Scientist: Which surface of this Rieske domain-containing protein from Intrasporangiaceae does our minibinder cover? Here are the sequences.

Target: MASARVASARVAPDLVALCGLKHVPTRHGAAITVAGVPLALFRAGDRVWAVEDRNPYTGCGVAGGRMSRVGRTPVVVSPMYHLVFDLRTGACLNAVGLPQQRLRTVPVEVVADVVHIDVTALRADRAVAVGVSA

Starting binder: SKAIEELKEAIERLKEYEKELDEAGKSKDNKEKRRAIRKISYEAFEYVGEILLENYEEIQSDPEARKLLAEINKLILSIEPKINEIAGQISQ

Here is the predicted structure of the unmutated complex.
Amino acid sequence: MASARVASARVAPDLVALCGLKHVPTRHGAAITVAGVPLALFRAGDRVWAVEDRNPYTGCGVAGGRMSRVGRTPVVVSPMYHLVFDLRTGACLNAVGLPQQRLRTVPVEVVADVVHIDVTALRADRAVAVGVSA
Amino acid sequence: SKAIEELKEAIERLKEYEKELDEAGKSKDNKEKRRAIRKISYEAFEYVGEILLENYEEIQSDPEARKLLAEINKLILSIEPKINEIAGQISQ
């Protein structure tokens, strides 16, 4: 079957239920592999963010990083190398003098205290990475 | 300003630790290598992170602070391959 875009609306997203909200720690991330992609989950209160577990500058994981805030922006401070990533956008807040790169973000929904993610973009990205045009 | 002074201190610490890491890389003593890697991770990288979080807005708005941050970023990227090489030596 061709990978033509089936209805692009969120009416039928490719959601994956991961875990109860309470199982996501609040001081550091939780690492999980979904659809073959390593991810990191971060939580503050009832809010959860999901990112690819790969620092775009170093290639190392970010799940072990410390969750914090810059003003009202939720951030992760990467393990070992002090880089600070905005969990909403993936932007590195302190990459002055470095090439512009982003931590890959993945949409999250929390429904009845269960964390879900939308894996649609992850699957499209893997197709491109393997050399298959979508 | 306080942010500028802390950024300058961070640069000097990173340079000193890079020198210590270079010396440890020449050593045949794996205890020295482990100590150097732990020292720079624990005493330098965490320190830089705290400065940045505590002073983010001031650093983003001050051209001198941004220039110092760019230097810090270059130093850290220069140091990373050295840590990886030394860690590999320990695994041998």
């Amino acid at each position: 079957m061709a990978s033509a875009r089936v209805a692009s609306a969120r009416v039928a997203p490719d959601l994956v239920a991961l875990c109860g909200l309470k199982h996501v720690p609040t001081r550091h991330g939780a690492a999980i592999t979904v659809a073959g992609v390593p991810l990191a989950l971060f939580r503050a209160g009832d809010r959860v963010w999901a990112v690819e577990d790969r620092n775009p500058y170093t290639g190392c994981g970010v799940a072990g990083g410390r969750m914090s805030r810059v003003g009202r922006t939720p951030v992760v401070v990467s393990p070992m190398y002090h880089l600070v990533f905005d969990l909403r956008t993936g932007a590195c807040l302190n990459a002055v003098g470095l090439p512009q790169q982003r931590l890959r973000t993945v949409p999250v929904e929390v429904v009845a205290d269960v964390v879900h993610i939308d894996v649609t973009a992850l699957r499209a990205d893997r197709a491109v990475a393997v050399g298959v045009s979508a | 300003s306080k942010a500028i002074e802390e950024l300058k201190e961070a640069i000097e610490r990173l340079k000193e630790y890079e020198k210590e890491l270079d010396e440890a890389g020449k050593s045949k003593d794996n205890k020295e290598k482990r100590r150097a890697i732990r020292k720079i991770s624990y005493e330098a990288f965490e320190y830089v992170g705290e400065i940045l979080l505590e002073n983010y807005e001031e650093i983003q708005s001050d051209p001198e602070a941004r220039k110092l941050l760019a230097e810090i970023n270059k130093l850290i990227l220069s140091i990373e391959p050295k840590i990886n090489e030394i860690a590999g030596q320990i695994s041998q």

Colleague: Its second and third helices lie across strands carrying the target's V70, V77 and V84, and across loops running from M80 to H82 and from L93 to L98. Every structure and outcome here is a model's prediction, with nothing measured in a lab.

Scientist: The first round is G49→V + L53→I, both in the second helix. How does it fare?

Colleague: It ranks better and becomes the best design so far. Glycine only grazes the target's H82, whereas V49 nestles against V77, H82 and V84. Residue 53 shifts from the target's V77 and V84 to V70. The binder's L52 also reaches V84, while its V48 loses H82. Valine plausibly fills a hydrophobic gap, but neither edit can be credited separately.

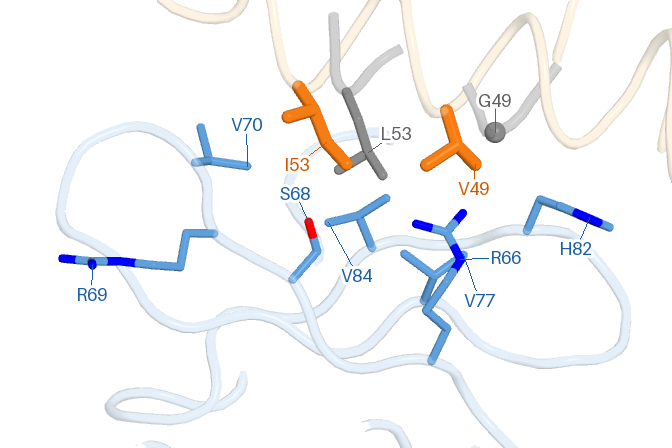
G49→V + L53→I near the target's V70, V77, H82 and V84, with old side chains gray, new ones orange and target residues blue. The close-ups each come from a single predicted structure, whose polar contacts are dashed; the text follows the consensus of the predictions, so the two can differ.

Scientist: Building on that, what about I53→E + Y56→I?

Colleague: Computed binding goes down sharply, and the model cannot place the binder with confidence. I53 rests against the target's V70, and Y56 against V70 and L93. Adding a charge and removing a ring could each disturb that greasy patch.

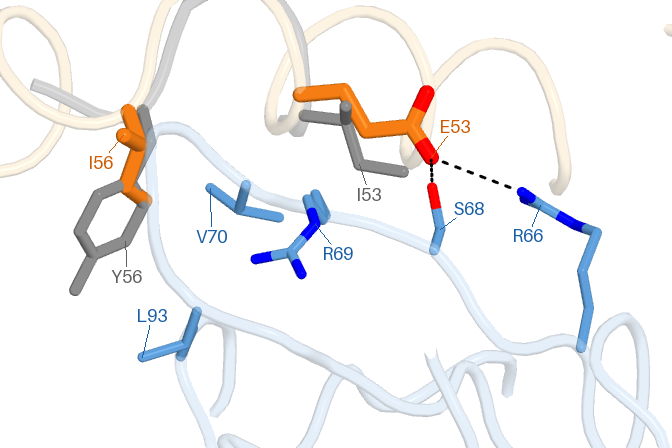
I53→E + Y56→I with the target's V70 and L93.

Scientist: And I53→V by itself?

Colleague: That ranks worse. Valine is one carbon shorter and only brushes the target's S68, R69 and V70, so isoleucine's extra reach toward V70 probably matters.

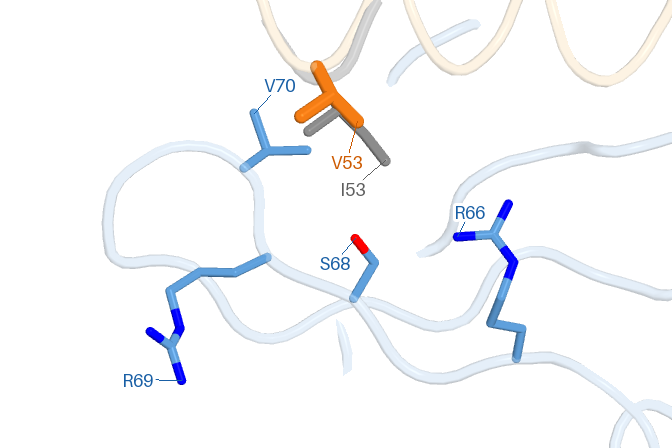
I53→V beside the target's S68, R69 and V70.

Scientist: What does R66→K do in the binder's third helix?

Colleague: It is a predicted loss. Both side chains are positive and only skim the target's V96, and the binder's L52 even picks up the target's L93. The contacts don't explain the drop.

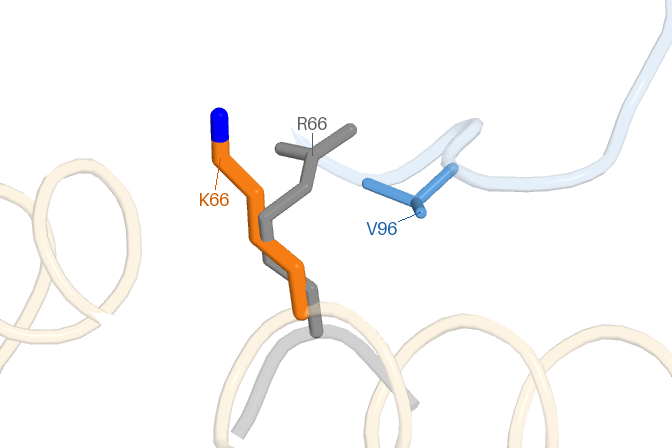
The binder's R66→K next to the target's V96.

Scientist: How about L77→V, further along that helix?

Colleague: The variant is less likely to bind, by the model. Both residues meet the target's L98. Valine may cover it less fully, and its branching near the backbone generally suits a helix less well.

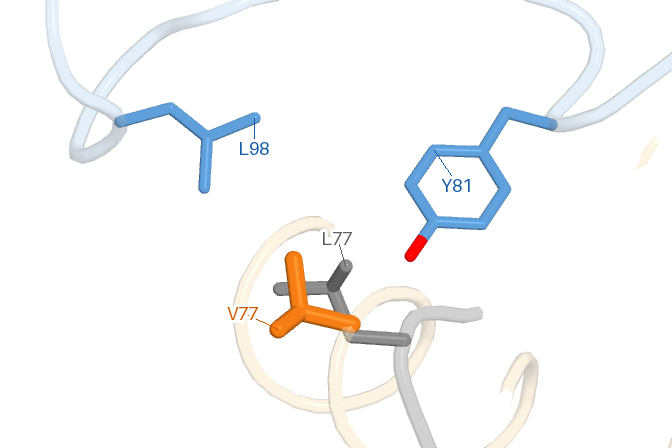
L77→V with the target's Y81 and L98.

Scientist: What happens with Y56→I alone?

Colleague: A large predicted loss. Tyrosine spans the target's V70 and L93, but isoleucine retains only V70, suggesting that the ring's breadth is needed. This edit alone could account for the poor ranking of the earlier pair that included it.

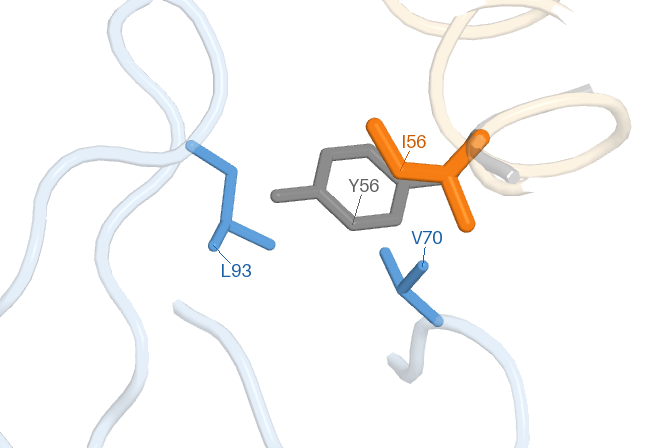
Y56→I with the target's V70 and L93.

Scientist: And I53→D?

Colleague: It ranks far worse, with no dependable placement on the target. Aspartate is short and charged, so it likely cannot replace isoleucine against the target's V70, and would be costly to shield from water there.

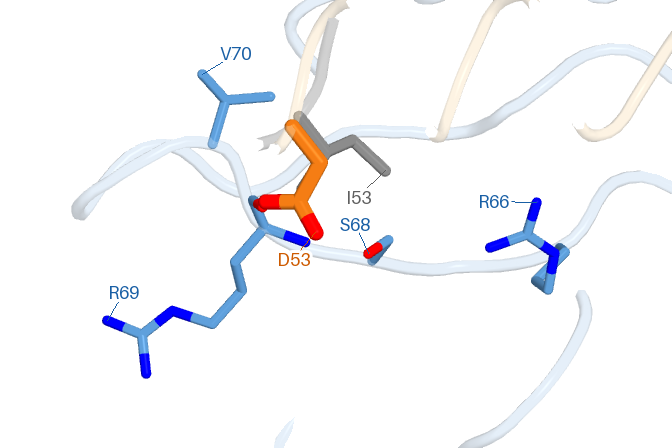
I53→D laid onto the earlier design's pose, near the target's R66, S68, R69 and V70.

Scientist: Where does L69→D leave us?

Colleague: It is predicted to be very harmful. Leucine in the third helix lies against the target's N94 and V96, and with aspartate the model finds no convincing complex. A carboxylate is presumably a poor substitute for that nonpolar contact.

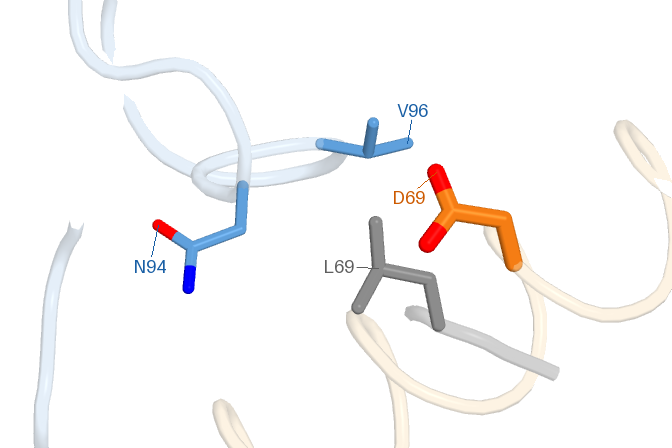
L69→D beside the target's N94 and V96.

Scientist: Back in the second helix, what of E46→T?

Colleague: Computed binding goes down steeply. Glutamate forms a salt bridge with the target's R66 and a hydrogen bond with its H82. Threonine, short and neutral, keeps only a faint touch on H82. The binder's E50 takes up a bridge to that arginine, but apparently cannot compensate.

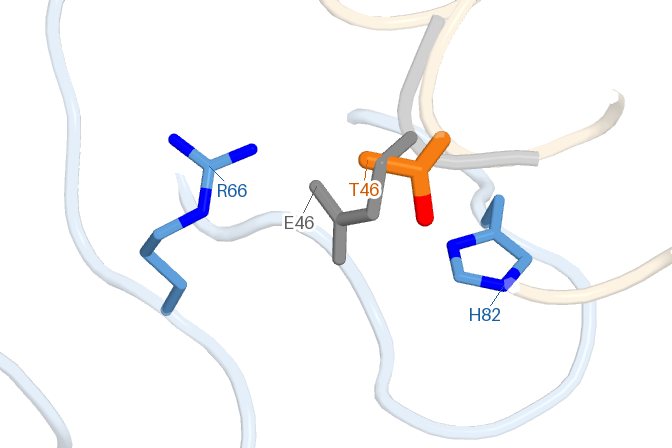
E46→T with the target's R66 and H82.

Scientist: Suppose the edit is E46→R instead?

Colleague: That ranks worse than the best design so far. The salt bridge and hydrogen bond go, and a positive charge sits near the target's R66. Threonine fares worse still, so repulsion is unlikely to be the whole story. What both variants lack is glutamate's pairing.

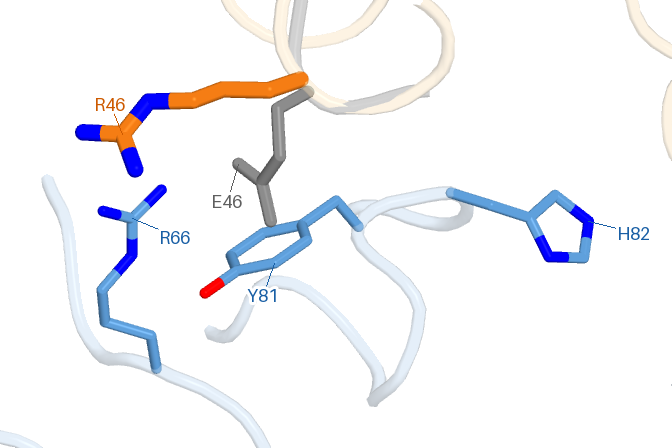
E46→R near the target's R66, Y81 and H82.

Scientist: What comes of E80→V, in the third helix?

Colleague: A predicted gain, making this the best design so far. Both residues lean on the target's Y81, but a nonpolar side chain may suit the ring better than a charged one. The binder's V48 also regains contact with the target's H82, and its N73 regains a hydrogen bond to that histidine.

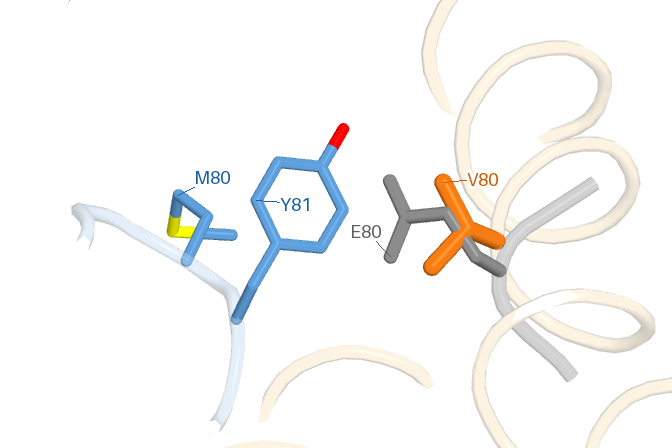
E80→V beside the target's M80 and Y81.

Scientist: With V80 in place, how does L69→Y do?

Colleague: It ranks far worse, and the binder's position becomes uncertain. Tyrosine may be too bulky for leucine's spot against the target's N94 and V96. Taken with the aspartate result, this suggests a need for a medium-sized, nonpolar residue.

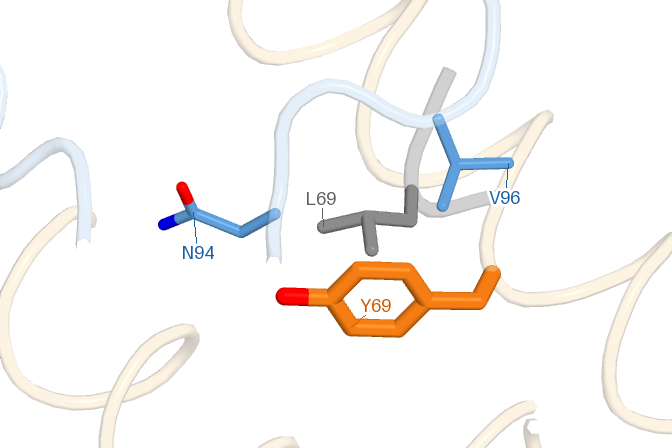
L69→Y with the target's N94 and V96.

Scientist: And F45→L, in the second helix?

Colleague: That is predicted to be harmful. Phenylalanine lightly touches the target's M80, Y81 and H82. Leucine settles against H82 alone, and the binder's N73 loses its hydrogen bond to that residue. That lost bond may outweigh the closer packing.

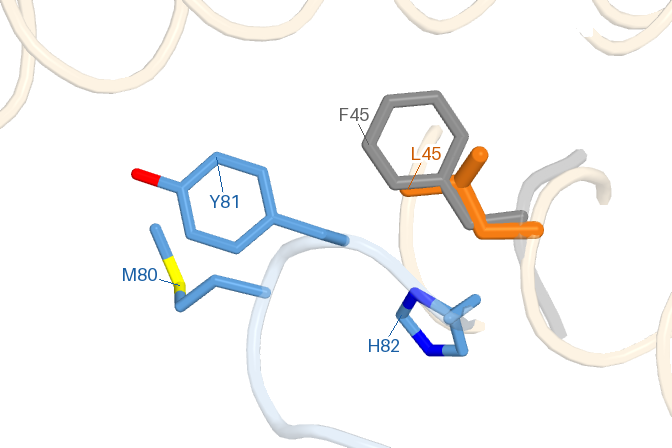
F45→L with the target's M80, Y81 and H82.

Scientist: What about R66→Y on the binder?

Colleague: The design is much less likely to bind, by the model. Arginine and tyrosine both lie against the target's V96, so again the contacts offer no explanation. Arginine is simply preferred over both replacements tried.

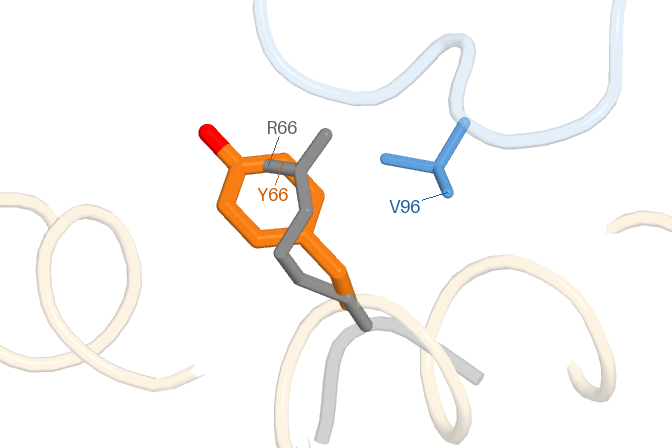
The binder's R66→Y beside the target's V96.

Scientist: How does V49→Y turn out?

Colleague: It is a large predicted loss. Tyrosine keeps the target's V77, H82 and V84, reaches its R66 and hydrogen-bonds to S68. The binder's S41, F45 and E46 gain contacts too. Yet its V48 and I76 come away from H82, and N73 loses its hydrogen bond there. The big ring probably shifts the helices out of their fit around that histidine, which the added contacts do not repay.

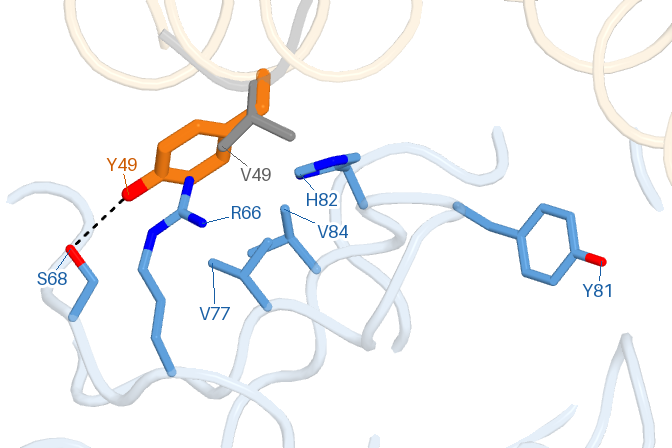
V49→Y among the target's R66, S68, V77, H82 and V84.

Scientist: And Y56→K?

Colleague: Computed binding goes down heavily, and the model no longer settles on a trustworthy arrangement. Lysine is long, but slender and charged. Like isoleucine, it seems unable to stand in for a broad ring across the target's V70 and L93.

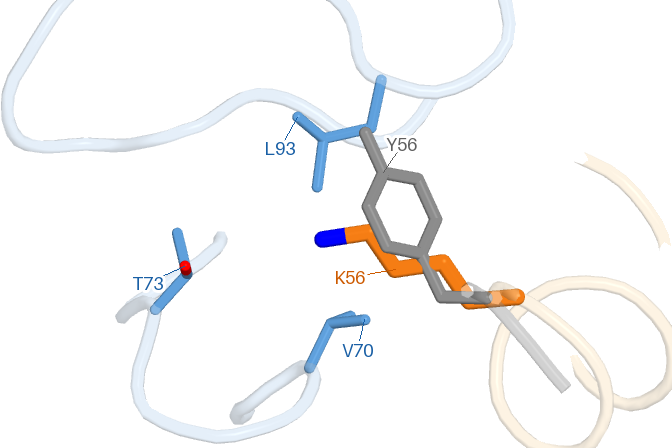
Y56→K near the target's V70, T73 and L93.

Scientist: What does S41→R do, earlier in the second helix?

Colleague: It is predicted to be helpful and joins the best design so far. Serine hardly reaches the target's M80, while arginine lies against it. No salt bridge appears, so the benefit may come from the long side chain's packing.

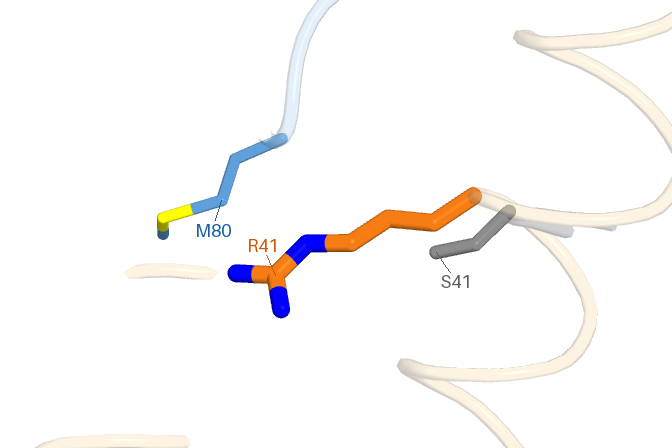
S41→R next to the target's M80.

Scientist: And from there, R41→M + F45→P?

Colleague: The pair is predicted to be harmless, ranking about the same, and is not carried forward. M41 contacts the target's M80 and Y81, with a backbone-to-backbone hydrogen bond to Y81. P45 sits against Y81 and H82, more firmly than phenylalanine. The binder's Y42, I76 and L77 also pick up the target's M80, Y81 and Y57, respectively. Proline tends to disrupt helices, which might offset these additions, but the two edits' effects cannot be separated.

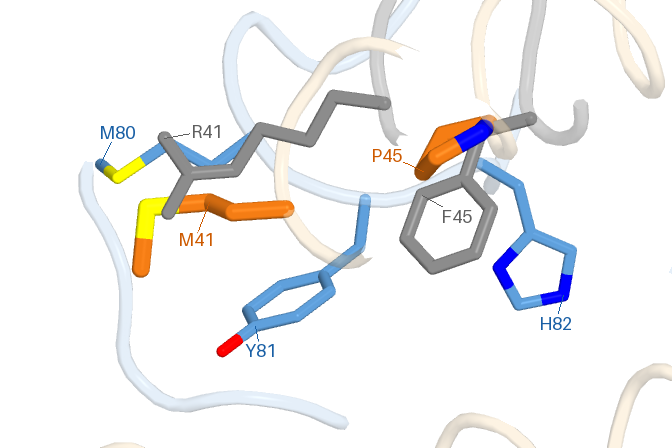
R41→M + F45→P with the target's M80, Y81 and H82.

Scientist: Which design comes out best overall?

Colleague: The one carrying S41→R + G49→V + L53→I + E80→V. It ranks far better than the start, and its predicted interface is confident.

Final binder: SKAIEELKEAIERLKEYEKELDEAGKSKDNKEKRRAIRKIRYEAFEYVVEILIENYEEIQSDPEARKLLAEINKLILSIVPKINEIAGQISQ

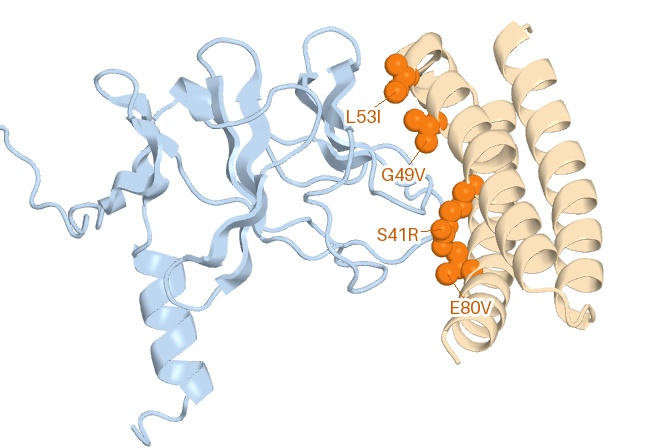
The final complex, with the target pale blue, the binder pale orange and side chains that differ from the start as orange spheres.

Scientist: So what does this target want from a binder?

Colleague: The predictions favor well-fitted hydrophobic side chains supported by specific polar contacts. On the binder's second helix, that means a compact valine at 49 against the target's V77, H82 and V84, a broad tyrosine at 56 across V70 and L93, and a long side chain at 41 reaching M80. Isoleucine at 53 is preferred to valine or aspartate, although its contact with V70 is not evident in the final complex. Glutamate at 46 pairs with the target's R66, joined there by E50.

On the third helix, the predictions favor leucine at 69 against the target's N94 and V96, leucine at 77 against L98, valine at 80 against Y81, and arginine at 66 for unclear reasons. The binder's N73, never edited, hydrogen-bonds to the target's H82 and to the backbone of N94 and V96.

They weigh against aspartate at binder positions 53 and 69, bulky rings at 49, 66 and 69, and giving up the ring at 56 or the acid at 46. Extra contacts are no guarantee of a predicted gain, especially when the fit around the target's H82 is disturbed.